Designing an antibody against a KTSC domain protein

The surface our starting antibody covers is mostly a stretch of loop, rich in hydrophobic and aromatic side chains, beside a strand that offers an arginine. It belongs to a KTSC domain-containing protein from Sporomusaceae. Every structure and binding outcome here is a prediction, with no measured affinity behind it.

Target sequence: MDKTQNNLKRFSNISYNPTTYVLVITFEDGSSHRHPGISQTTHDALISAPSPEQYYQEQLEKIYPFQKVVK

Starting antibody Fv: VH: EVQLQQSGAELVRAGSSVKMSCKASGYTSTKYFFNWVKQRPGQGLEWIGYIYAKEDRIKYNEKFKGKTTLTVDKSSSTAYMQLRSLTSEDSAVYFCARDLDPNEPGDTHYWGQGTTLTVSS VL: DISMTQGTSSLSARLGDRVTISCRASQDIWNFLNWYQQKPDGTVSLLIYYANNLASGVPSRFSGSGSGTDYSLTISTLEQEDIATYFCQQFDDFPRTFGGGTKLEIK

Numbering runs sequentially along each chain rather than following an antibody scheme. Antibody residues are labelled heavy or light, and unlabelled residues are the target's. At the start, the heavy chain gathers around I63 and Y64, while the light chain covers R34, P36, G37 and P65 to Q67. Each mutant is compared with the parent sequence, the best design up to that point.

1. With light F94Y, computed binding goes down. The CDR-L3 phenylalanine lies against G37, whereas the tyrosine mutant cannot be placed reliably on the target. Glycine leaves its backbone exposed to a close-fitting ring, and an added hydroxyl may be hard to accommodate there. The parent sequence stays.

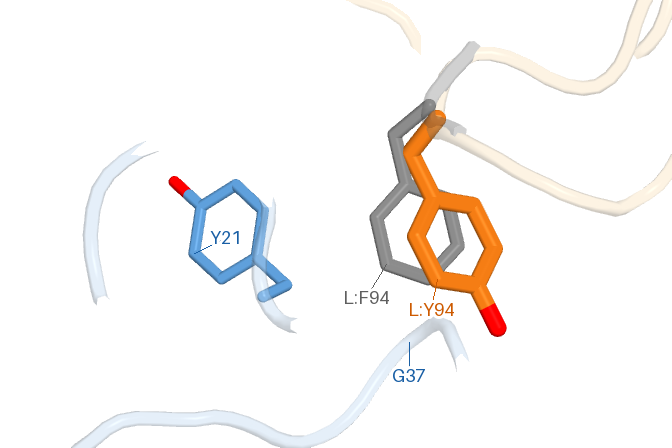
Light F94Y near Y21 and G37, overlaid on the parent pose, with the old side chain gray, the new one orange and target residues blue. Dashes in these pictures mark polar contacts in a single prediction; the discussion ignores those that don't recur across predictions.

2. Heavy D101T, heavy P102Y and light D93L together improve the modelled interface. In CDR-H3, heavy 101 gives up a faint contact with K62, and heavy 102 trades the proline's contacts with K62, I63, Y64 and F66 for a tyrosine resting on P65. The light 93 leucine settles against T20, which the aspartate only grazed. Aromatic rings pair well with proline and leucine suits threonine's methyl group, so either could contribute. All three replacements carry forward.

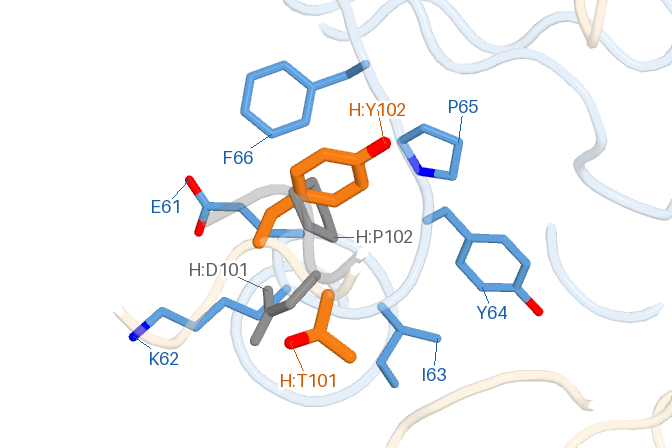
Heavy P102Y and D101T beside target residues E61 to F66.

3. Combining heavy L100G, light W30Y and light F94Y sends computed binding sharply down, leaving no dependable pose. In the parent, heavy L100 makes no lasting contact, light W30 meets R34, and light F94 lies on Y21 and G37. Light F94Y is a suspect because it hurts alone, though glycine might also loosen CDR-H3. None is kept.

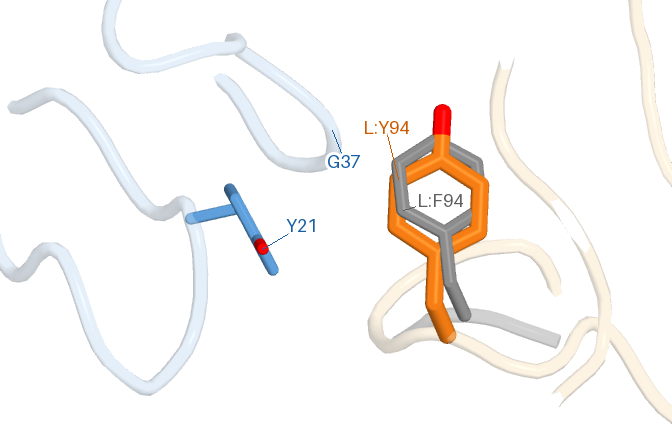
Light F94Y with target Y21 and G37.

4. The modelled interface improves greatly with heavy Y50G, heavy N103Q and light W30Y, and the antibody shifts on the target. Heavy 103, formerly just brushing K62, now forms a backbone-to-backbone hydrogen bond with I63 and sits against I63 and P65. Light Y30 keeps the R34 contact and adds V69. Heavy 50 loses a marginal touch on G37, and removing its ring may make room for the shift. Heavy F33 and R57 let go of Y64, while heavy Y52 leaves I63 for Y21, S39 and a hydrogen bond to the G37 backbone. The credit cannot be divided, and this mutant becomes the parent sequence.

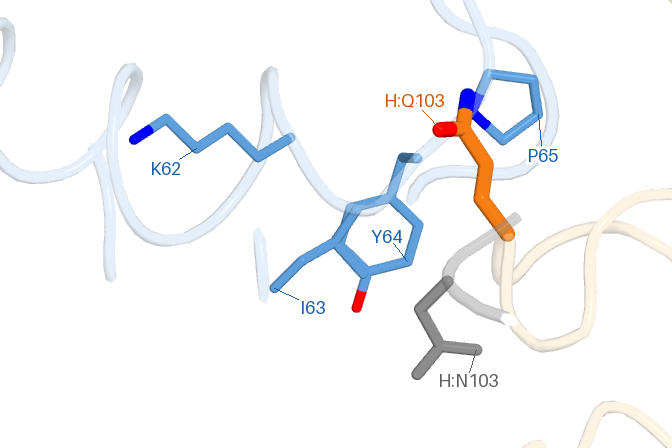
Heavy N103Q beside K62 to P65, with the old antibody overlaid on the new pose.

5. Light Y30L, F32Y and D92S bring a steep fall in computed binding, and the mutant's placement is uncertain. All three parent residues meet R34: light D92 forms a salt bridge, light Y30 also reaches V69, and light F32 also covers P36, F66 and Q67. Arginine favors acids and aromatic faces, so losing the charge and a ring together is plausibly costly. The parent is retained.

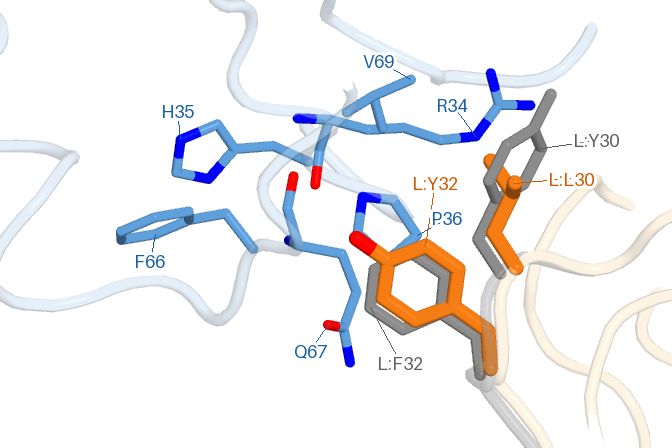
Light F32Y and Y30L overlaid on the parent pose, near R34, P36, F66, Q67 and V69.

6. Under heavy Y52D, Y102G and Q103L, the modelled interface deteriorates badly, with no trustworthy pose. The replacements remove the heavy 52 ring from Y21 and S39 and the heavy 102 ring from its current partner, Y64. Leucine could in principle keep heavy 103's backbone bond to I63, but a neighboring glycine may leave the loop too flexible. All are dropped.

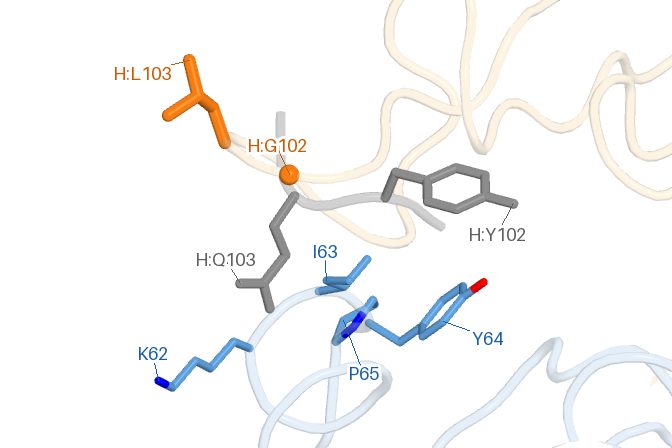
Heavy Q103L and Y102G overlaid on the parent pose, beside K62 to P65.

7. Computed binding goes far down for heavy E55R, light Y30N and light F94Y, and no clear docking emerges. In the parent, heavy E55 hydrogen-bonds to S39 and T42 and leans on T41, and arginine cannot accept those bonds as a carboxylate does. Asparagine offers R34 and V69 no ring, and the light 94 replacement is already suspect. The parent sequence stands.

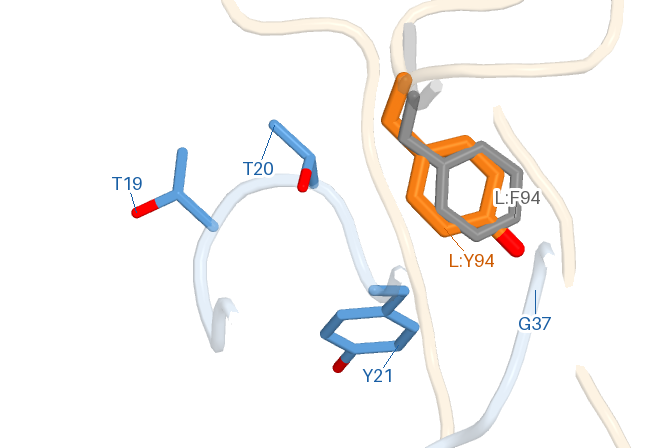
Light F94Y overlaid on the parent pose, among T19, T20, Y21 and G37.

8. Heavy Y52D, heavy E55N and light F94Y make the modelled interface much worse, again without a reliable pose. Both CDR-H2 replacements shorten side chains, which may put Y21, the G37 backbone and T42 out of reach. With light 94 changed too, their own cost is unknown. The mutant is set aside.

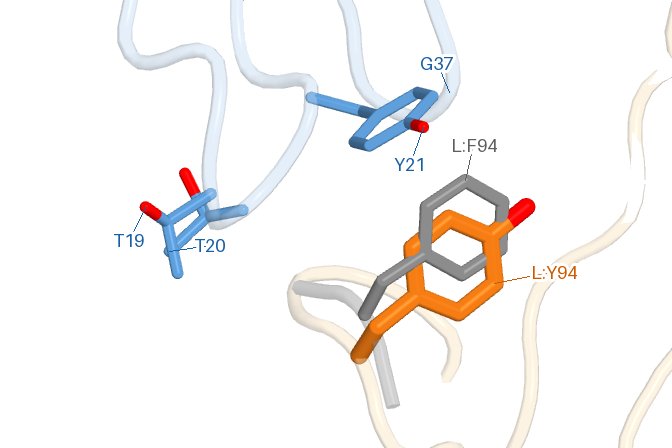
Light F94Y with T19, T20, Y21 and G37.

9. Light F94Y alone, on the current parent, drives computed binding steeply down. The phenylalanine now nestles among T20, Y21 and G37, its backbone hydrogen-bonded to that of T20, while the mutant has no convincing placement. One hydroxyl is enough, suggesting a snug site, and it could account for mutants 7 and 8 by itself. Phenylalanine stays.

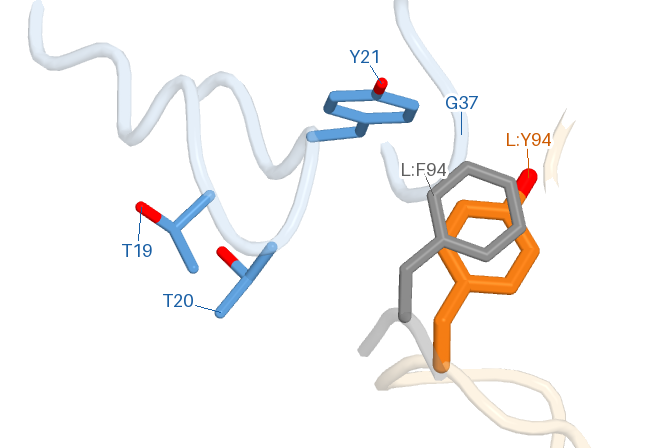
The single replacement light F94Y beside T19 to Y21 and G37.

10. After heavy L100R, the modelled interface deteriorates severely and the pose becomes uncertain. The leucine only skims P65, so its target contacts do not explain the loss. It may support CDR-H3 in a spot unsuited to a long, charged side chain. Leucine is kept.

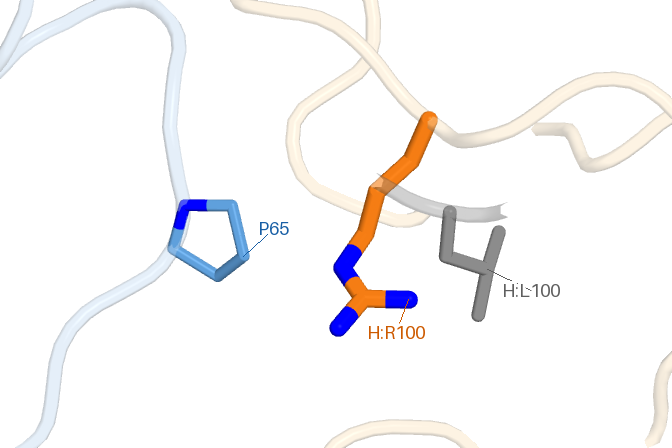
Heavy L100R next to target P65.

11. Heavy R57D raises computed binding. The CDR-H2 arginine hydrogen-bonds to T41; aspartate keeps that partner, rests against S39, and adds hydrogen bonds to S39 and the backbone of Q40 and T41. Those last two residues begin a helix, where exposed backbone NH groups welcome a short acidic side chain. This probably outweighs heavy Q103's lost packing against I63. The replacement joins the parent sequence.

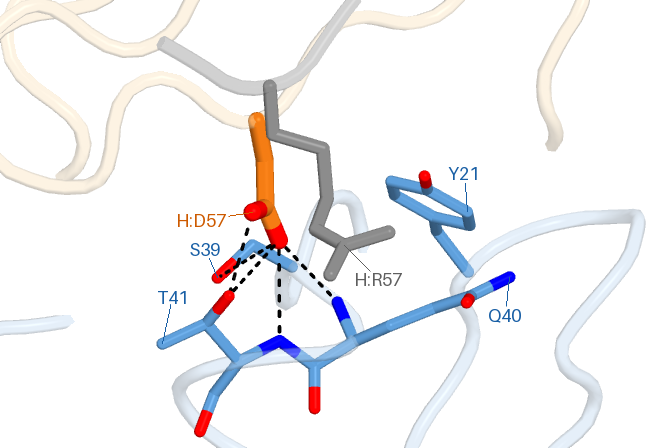
Heavy R57D with Y21, S39, Q40 and T41.

12. With light A51T, L93V and F94Y, computed binding drops a long way. Light 51 has no stable target contact before or after, and valine at light 93 keeps T20 but loses V22. Light Y94 holds the backbone bond to T20 and touches Y21 and G37, yet no longer packs with T20. Heavy Y52 also slips off Y21 and S39, and heavy D57 loses its bond to the T41 backbone. The tyrosine may be disturbing a patch both chains share. Nothing carries forward.

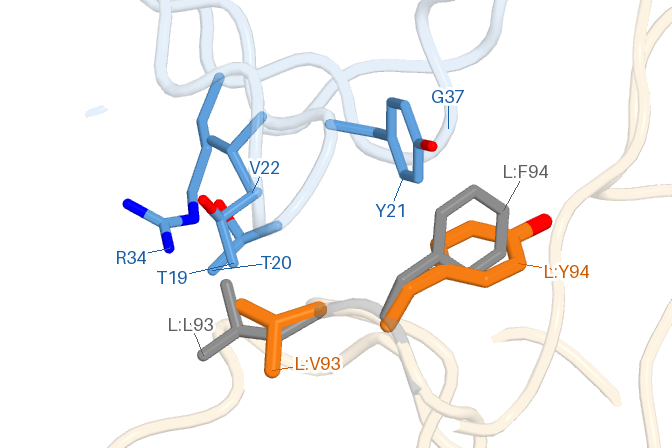
Light F94Y and L93V among T19 to V22, R34 and G37.

13. The modelled interface deteriorates markedly with heavy K31S, heavy P105I and light F94Y. Serine in CDR-H1 loses the lysine's contact with I63, and heavy 105 stays clear of the target either way. Light Y94 keeps Y21 and G37 but loses T20, backbone bond included. Heavy Y102 gains F66, while heavy D57 again releases the T41 backbone. Light 94 is the likeliest cause, and the parent is unchanged.

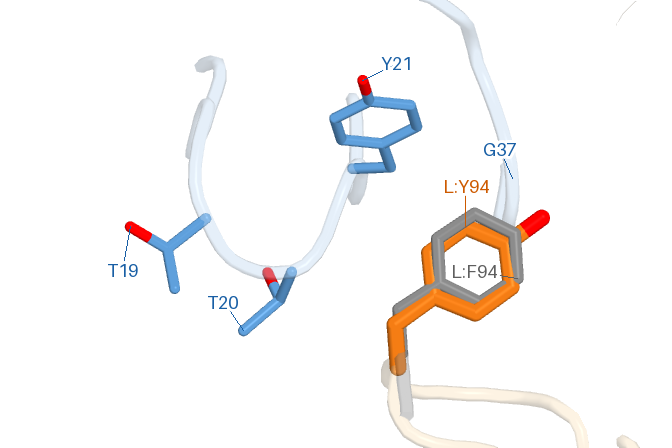
Light F94Y alongside T19, T20, Y21 and G37.

14. Heavy E104S, heavy G106N and light L93V lift computed binding. Neither CDR-H3 position holds a steady target contact, old or new. Light V93 keeps T20 and gives up V22, and heavy T101 loses a contact with Y64. The contacts do not explain the gain, which might come from loop shape or the removed charge. All three are adopted, and light L93V now looks an unlikely culprit in mutant 12.

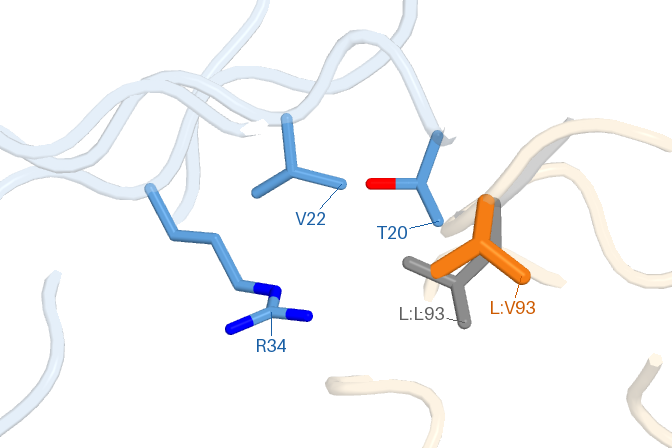
Light L93V near T20, V22 and R34.

15. Computed binding falls heavily with heavy D57S, heavy L100G and light D92M, and the antibody shifts. Heavy 57 leaves S39 to T41 and merely grazes Q59 and I63. Methionine at light 92 touches P36 in place of the R34 salt bridge, and heavy 100 loses its faint P65 contact. Heavy Y52 also leaves Y21 and S39, and heavy E55 loses its bond to T42. Removing an acidic anchor from each chain probably explains much of this. The parent sequence remains.

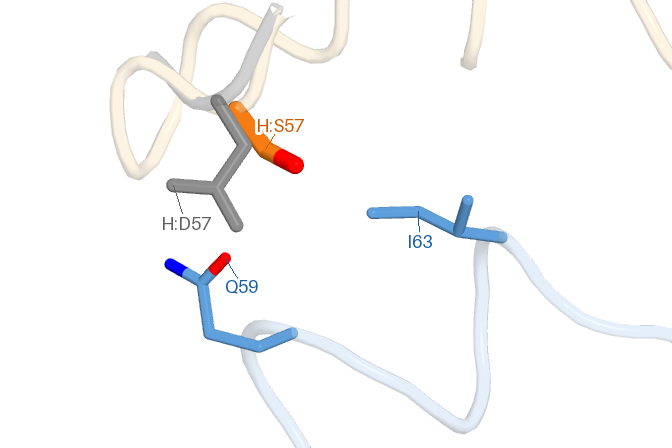
Heavy D57S near Q59 and I63, with the old antibody overlaid on the new pose.

16. Heavy K59W makes the modelled interface far poorer. The CDR-H2 lysine lies along Y21 and hydrogen-bonds to the T19 backbone. Tryptophan touches Y21 and S39 but loses that bond, and heavy Y52 loses Y21, S39 and its bond to G37. The bulky ring seems to take over its neighbor's space. Lysine stays.

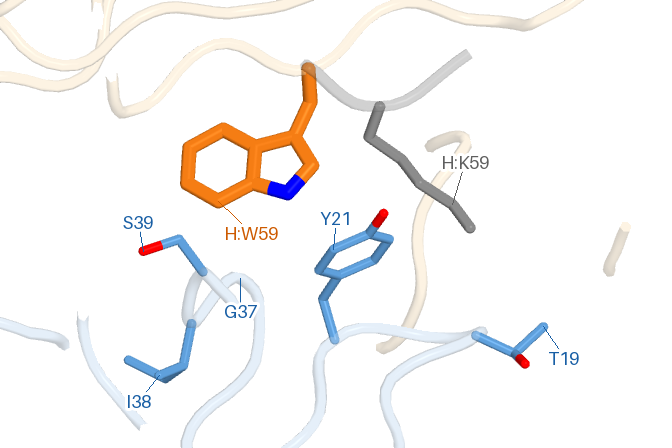
Heavy K59W with T19, Y21 and G37 to S39.

The best design overall is mutant 14, with computed binding far above the start and a confidently predicted interface. It carries heavy Y50G, R57D, D101T, P102Y, N103Q, E104S and G106N, plus light W30Y and D93V.

Final antibody: VH: EVQLQQSGAELVRAGSSVKMSCKASGYTSTKYFFNWVKQRPGQGLEWIGGIYAKEDDIKYNEKFKGKTTLTVDKSSSTAYMQLRSLTSEDSAVYFCARDLTYQSPNDTHYWGQGTTLTVSS VL: DISMTQGTSSLSARLGDRVTISCRASQDIYNFLNWYQQKPDGTVSLLIYYANNLASGVPSRFSGSGSGTDYSLTISTLEQEDIATYFCQQFDVFPRTFGGGTKLEIK

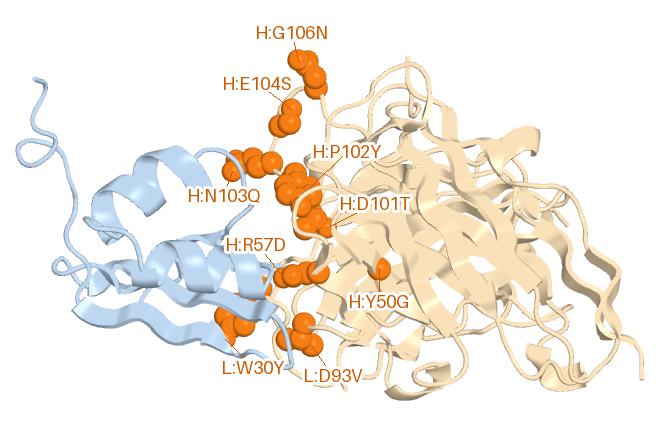
The final complex, with the target pale blue, the antibody pale orange and side chains that differ from the start as orange spheres.

So what does this target want? From single replacements, the predictions favor phenylalanine at light 94 against T20, Y21 and G37, aspartate at heavy 57 on the start of the Q40 helix, and a slender lysine at heavy 59 reaching the T19 backbone. They also favor leucine over arginine at heavy 100, despite its minimal contact.

Other preferences rest on grouped replacements and are less certain. The favored models surround R34 with an acid at light 92 and aromatic rings at light 30 and 32. They place tyrosine at heavy 52 by Y21, G37 and S39, glutamate at heavy 55 by T41 and T42, and heavy Y102 and Q103 against I63, the latter through a backbone hydrogen bond. The predictions argue against a hydroxyl on the light 94 ring, tryptophan at heavy 59, arginine at heavy 100, and stripping away the acids that face R34 and the helix.